A binder for this cold shock domain-containing protein from Bacillota has to deal with a surface of mixed chemistry. The site is built mostly from β-strands, where aromatic and aliphatic side chains lie among several carboxylates and an arginine, so covering the greasy parts also means accommodating the charges beside them. Every structure here is a model, and every gain, loss or tie is a computational estimate rather than a measurement.

The target sequence is MKGTVKWFSAKRGYGFLVDADGIDYFVHYSEIQSEGFKTLRNNMEVSFMVEEDEKGRSIAKCVVPISEETSEEE

The binder is a nanobody, and its starting sequence is QVQLQQSGGGLVQAGGSLRLSCAASGRTSRPAVVGWFRQAPGKEREFVGGIRRILGTTTYADSVRGRFTISRDDAKATVYLQMNSLKPEDTAVYYCATDEENYAYKDFDDFDIWGQGTQVTVSS

Predicted structure:
Amino acid sequence: MKGTVKWFSAKRGYGFLVDADGIDYFVHYSEIQSEGFKTLRNNMEVSFMVEEDEKGRSIAKCVVPISEETSEEE
Amino acid sequence: QVQLQQSGGGLVQAGGSLRLSCAASGRTSRPAVVGWFRQAPGKEREFVGGIRRILGTTTYADSVRGRFTISRDDAKATVYLQMNSLKPEDTAVYYCATDEENYAYKDFDDFDIWGQGTQVTVSS
Repeated sequence: MKGTVKWFSAKRGYGFLVDADGIDYFVHYSEIQSEGFKTLRNNMEVSFMVEEDEKGRSIAKCVVPISEETSEEE
Repeated sequence: QVQLQQSGGGLVQAGGSLRLSCAASGRTSRPAVVGWFRQAPGKEREFVGGIRRILGTTTYADSVRGRFTISRDDAKATVYLQMNSLKPEDTAVYYCATDEENYAYKDFDDFDIWGQGTQVTVSS
């Protein structure tokens, strides 16, 4: 599914994505599929998967920058 | 702000069925997490079940599992609680609830947006 980065804190190692319906998704840095340092910029477009955690809550997995695959030097 | 408008409910004989509705509006018509709760006279409010929008996952309290079903109709911005095989102990005021912040990563607790409540009475 597709969304945008609402915010991400490299210092804290997590952030949130938002989809077109205004739903926020927790993303841990370990789920970011990028080369080098795992971070996301605000308003970056991403694709991601949703999985359930051990309590059935929805979390973002396999987060891939859609528009950033050619802009790794940011 | 998100608003929840409930409808349905009423009086039904034991063994009967009712469907409750919970329509969402305002800041979103598509809440990520919706929970159903009930409160019988003299008791604390208890969790009945809930639905998570993205995967469609439903969860139910043990006391209603197999009898109650939660579903969603996006065209009507409505979540339903289908109650089958009703028992007198299901008599309560039923509430739907969600969270203003619309997080997918949310337990079915500490909700801050509540519907107005609807009475369900099950006679023997």

Numbering runs sequentially along each chain, without an antibody scheme. Mutations always belong to the binder, and each candidate is built on the current lead and compared with it.

We begin with R52T in CDR2, where the arginine lies against target G56 and R57 and hydrogen-bonds to the G56 backbone. The R52T variant shows reduced predicted binding. No reliable pose emerges, but threonine is probably too short to reach that backbone.

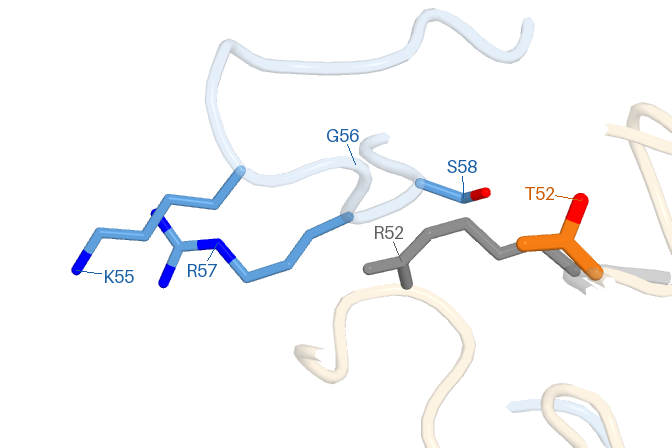
R52T beside target K55, G56, R57 and S58, with the old side chain gray, the new one orange and target residues blue. Only one of the repeated predictions is pictured each time, with dashes for its possible hydrogen bonds; only those that persist from model to model count as bonds in the text.

L55Y/D107W replaces a CDR2 leucine resting on target V50, E51 and E52, and a CDR3 aspartate salt-bridged to target R57. Once these mutations are introduced, the modelled interaction weakens. The complex is too uncertain to interpret; added bulk or the missing charge pair could be responsible.

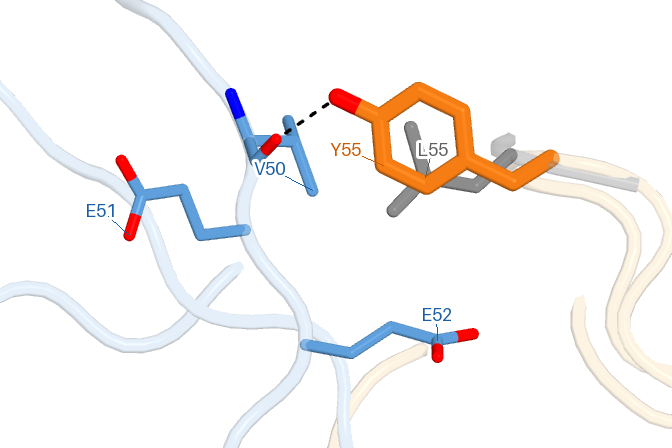
L55Y with target V50, E51 and E52.

T57S/D107A shortens the same aspartate along with a CDR2 threonine that touches and hydrogen-bonds to target E52. Carrying both, the nanobody is predicted to bind worse than the current lead. Its placement is doubtful. Serine keeps a hydroxyl but gives up a methyl, while alanine cannot form a salt bridge, and either loss could matter.

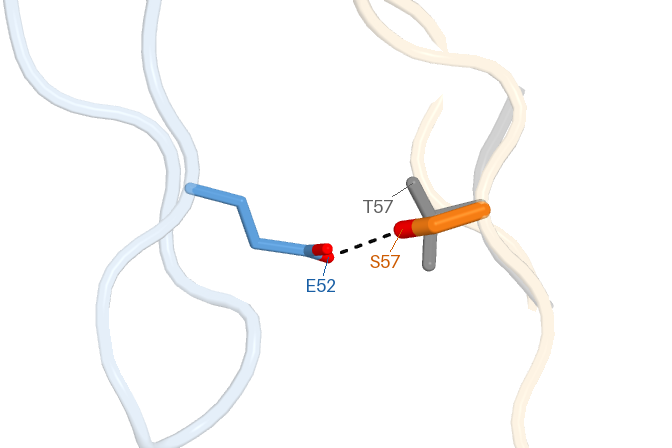
T57S with target E52.

I54F/K106M alters a CDR2 isoleucine nestled against target M1, Y25 and V50, and a CDR3 lysine that only grazes target R57. In the presence of this pair, computed binding appears diminished. There is no trustworthy pose, so crowding by the phenyl ring is only a guess.

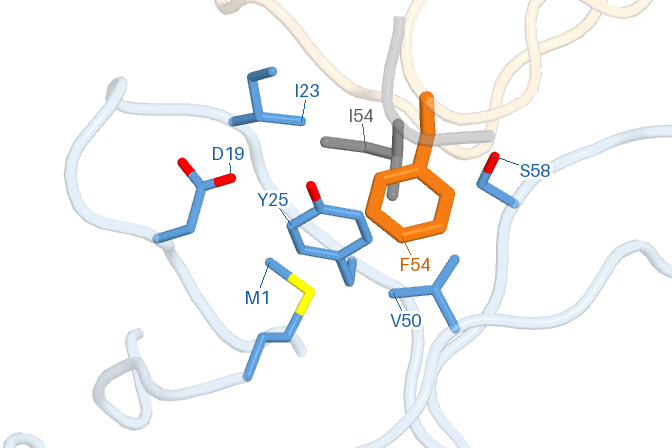
I54F among target M1, I23, Y25 and V50.

I54T changes that isoleucine alone, at the same patch of target M1, Y25 and V50. The variant shows improved predicted binding and becomes the current lead. Threonine gives up M1 but stays against Y25 and V50, and now hydrogen-bonds to Y25. Elsewhere, binder D107 settles against target R57, and binder L55 leaves target E51. The likely advantage is that threonine keeps a compact, branched shape while offering the tyrosine a polar partner.

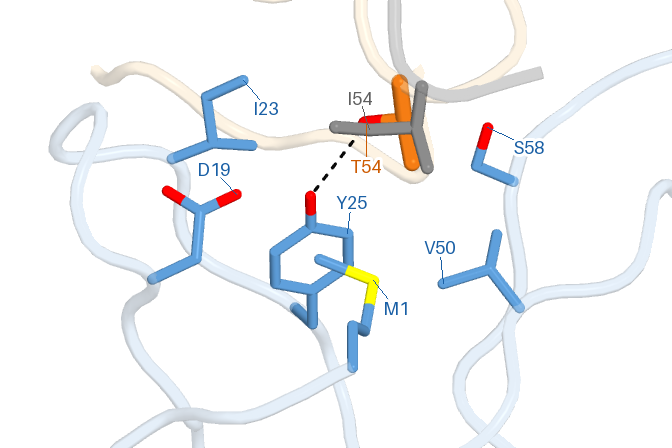
I54T among target M1, I23, Y25 and V50.

Y105R replaces a CDR3 tyrosine that lies on target R57 and I59 and hydrogen-bonds to R57. Once it is introduced, the predicted interaction weakens sharply. The model cannot place this variant dependably, though repulsion between the new arginine and the target's is a plausible cause.

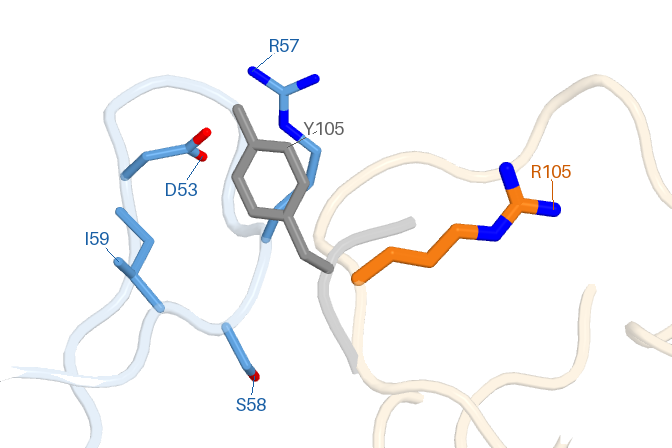
Y105R laid onto the earlier design's pose, near target R57, S58 and I59.

T54W/N102W changes the threonine on target Y25 and V50, and a CDR3 asparagine that touches target I23, hydrogen-bonds to the G22 backbone and pairs main chain to main chain with D24. Carrying these tryptophans, the nanobody is expected to bind far worse than the current lead. No convincing pose remains; the indoles may be too large for such close-fitting positions.

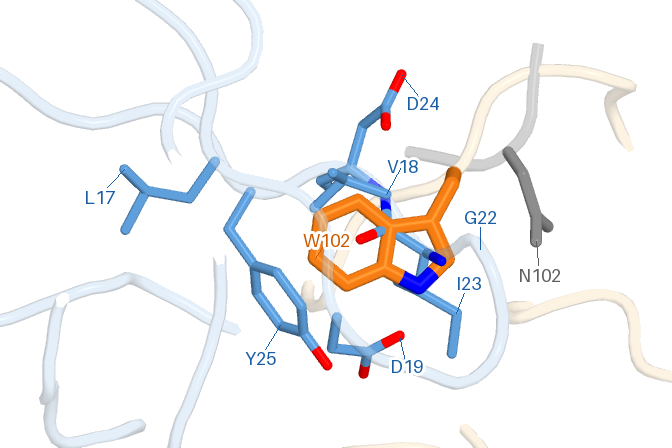
N102W laid onto the earlier design's pose, near target G22, I23, D24 and Y25.

T54I/Y103D removes the hydroxyl that bonds to target Y25 and replaces a CDR3 tyrosine lying on target F16 and D24. In the presence of both, modelled binding appears greatly diminished. The geometry is unresolved, but a carboxylate next to target D24 would plausibly add repulsion to the loss of that hydrogen bond.

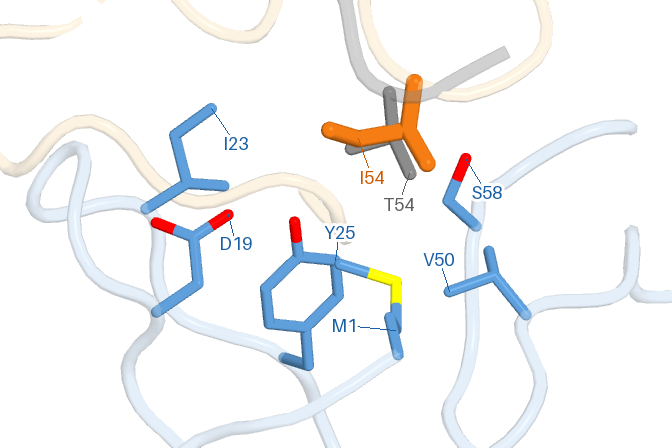
T54I among target M1, I23, Y25 and V50.

Y105V returns to the tyrosine on target R57 and I59. The variant shows essentially unchanged predicted binding, and the current lead stays. Valine retains only the packing against R57. Binder L55 regains target E51 and binder A104 meets target S58, while binder D107 loses its packing on target R57. The ring and its hydrogen bond seem dispensable, perhaps because neighboring contacts compensate.

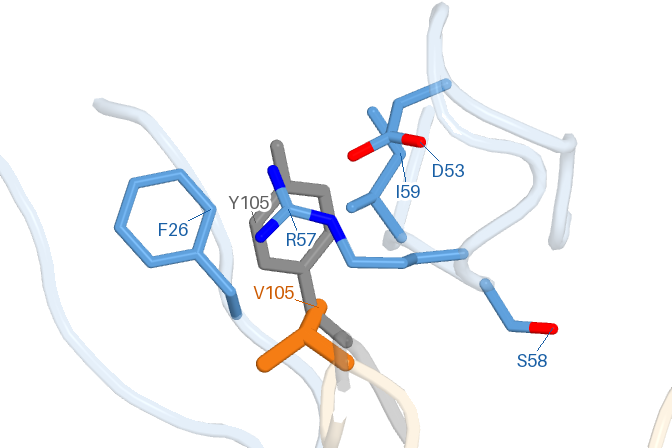
Y105V near target F26, R57, S58 and I59.

Y103R/Y105D replaces both CDR3 tyrosines, one on target F16 and D24, the other on target R57 and I59. Once the pair is introduced, the computed interaction strengthens greatly, making this the current lead. R103 lies on target F16, and D105 makes a main-chain hydrogen bond with target S58. Binder L55 and A104 pick up target E51 and S58, respectively. Binder N102 slips off target I23, and an unfavorable approach between binder E101 and target D24 disappears.

Charge matching is a reasonable inference, with arginine in the neighborhood of target D24 and aspartate in that of target R57. It fits the setbacks seen with the opposite charges, but neither residue forms a modelled salt bridge, and neither can take sole credit.

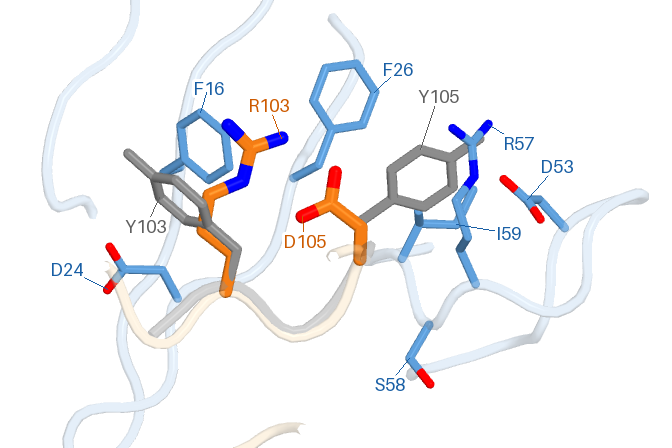
Y103R and Y105D with target F16, D24, R57, S58 and I59.

R30S/D109E changes a CDR1 arginine that rests on and salt-bridges to target D21, plus a CDR3 aspartate with no lasting target contact. Carrying these, the nanobody is predicted to bind better, and this candidate takes over as the current lead. S30 merely brushes target D21 and I23, and E109 stays out of steady contact. The contacts do not explain the gain, though the salt bridge appears expendable.

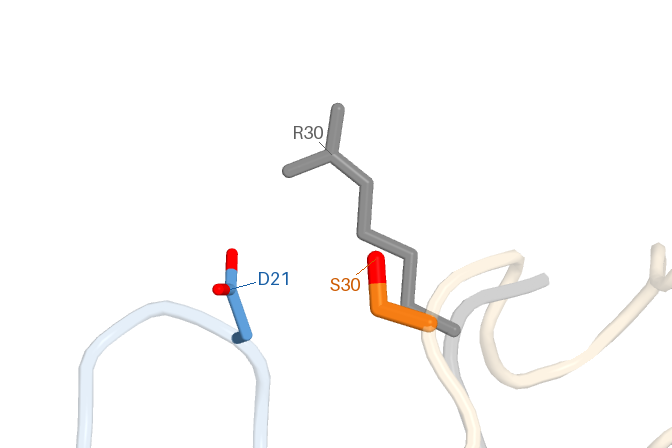
R30S with target D21.

R53Q/N102E changes a CDR2 arginine, initially salt-bridged to target D21 but now just skimming D21 and I23, and the asparagine bonded to the backbone of target G22 and D24. In their presence, predicted binding appears severely diminished, with no credible pose. Glutamate cannot donate a side-chain hydrogen bond as asparagine can, and both mutations make the binder more negative beside an acidic stretch, which may explain the drop.

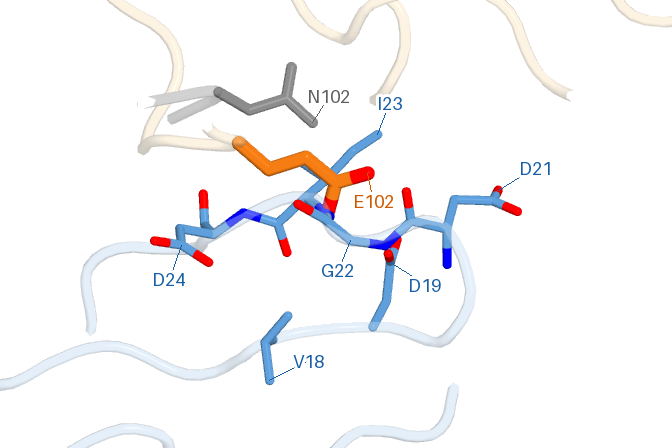
N102E laid onto the earlier design's pose, near target D21, G22, I23 and D24.

T54I/R103K exchanges the threonine bonded to target Y25 and the arginine on target F16. This variant shows reduced modelled binding. Isoleucine contacts target I23, Y25 and V50 without the hydrogen bond, and lysine still lies on F16. Binder A104 and D105 pair with the target S58 backbone and D105 reaches target F26, but binder N102 loses its bond to target G22. The result agrees with the earlier preference for threonine, although lysine may contribute.

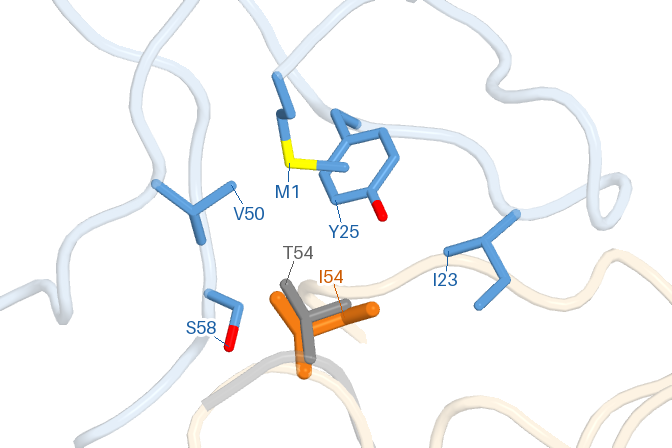
T54I among target M1, I23, Y25, V50 and S58.

S30V/R103Y alters the serine at the fringe of target D21 and I23, and again the arginine on target F16. Once these are introduced, the predicted interaction weakens. Valine remains just as peripheral, while tyrosine covers target F16 and D24. That suggests positive charge matters more at 103 than extra contact, though the valine's effect is not separated out.

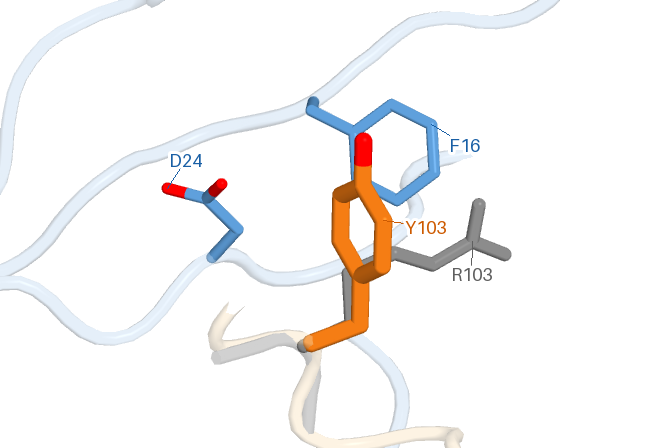
R103Y with target F16 and D24.

R52Q/R103W replaces the arginine that bonds to the target G56 backbone and leans on target R57, together with the one on target F16. Carrying both, the nanobody is expected to bind far worse than the current lead. The pose is uncertain; a shorter reach at 52 and the loss of positive charge near an acidic surface are both possible causes.

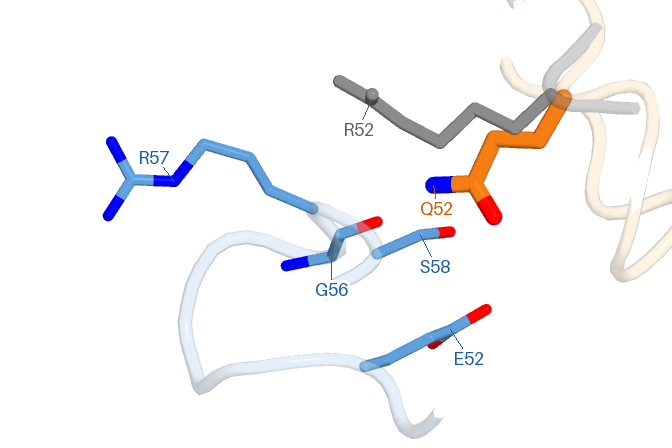
R52Q laid onto the earlier design's pose, near target E52, G56, R57 and S58.

R53S trims the arginine that skims target D21 and I23. In its presence, computed binding appears diminished. Serine makes no persistent contact, although binder S29 now touches target D21 and bonds to its backbone, and binder D105 pairs with the target S58 backbone. The arginine may help through longer-range attraction to the nearby carboxylates.

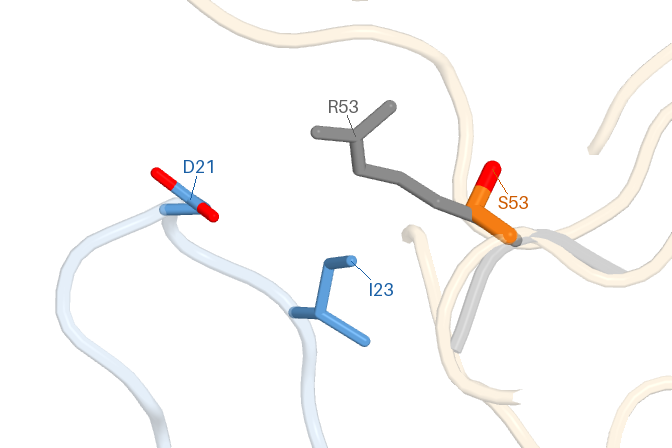
R53S with target D21 and I23.

The best design overall therefore carries R30S/I54T/Y103R/Y105D/D109E. It is predicted to bind far better than the starting nanobody, and its interface is modelled with confidence.

Its sequence is QVQLQQSGGGLVQAGGSLRLSCAASGRTSSPAVVGWFRQAPGKEREFVGGIRRTLGTTTYADSVRGRFTISRDDAKATVYLQMNSLKPEDTAVYYCATDEENRADKDFEDFDIWGQGTQVTVSS

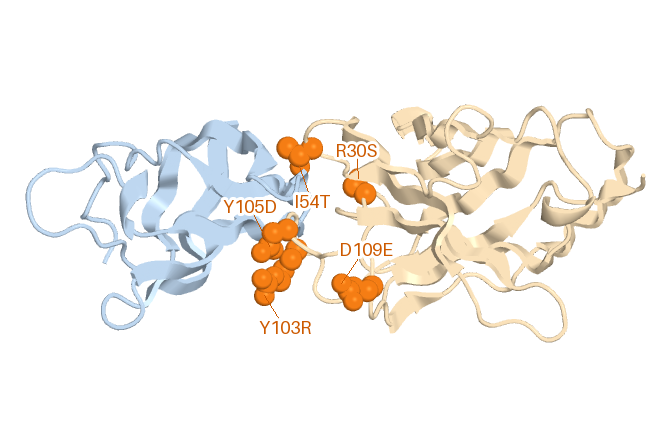
The final complex, with the target pale blue, the binder pale orange and side chains that differ from the start as orange spheres.

The predictions favor an interface carried by CDR2 and CDR3, with A32 of CDR1 resting on target I23. In CDR2, they favor a long hydrogen-bond donor, arginine, at 52 for the target G56 backbone, and a small hydroxyl-bearing threonine at 54 for target Y25 and V50. Arginine is worth keeping at 53 despite its slight contact. L55 covers target V50 and E51, and T57 bonds to target E52, though neither was tested alone.

In CDR3, N102 and A104 pair with the main chain of target D24, and N102 also bonds to the target G22 backbone. The preferred combination beside them is arginine at 103, over target F16, and aspartate at 105, whose bond to target S58 comes and goes between models. The predictions argue against arginine at 105 and, less firmly because the mutations came in pairs, against acids at 102 or 103, replacing D107, or adding large aromatics at 54, 55, 102 or 103. This target appears to reward backbone hydrogen bonds and suitably placed charge more than added hydrophobic bulk.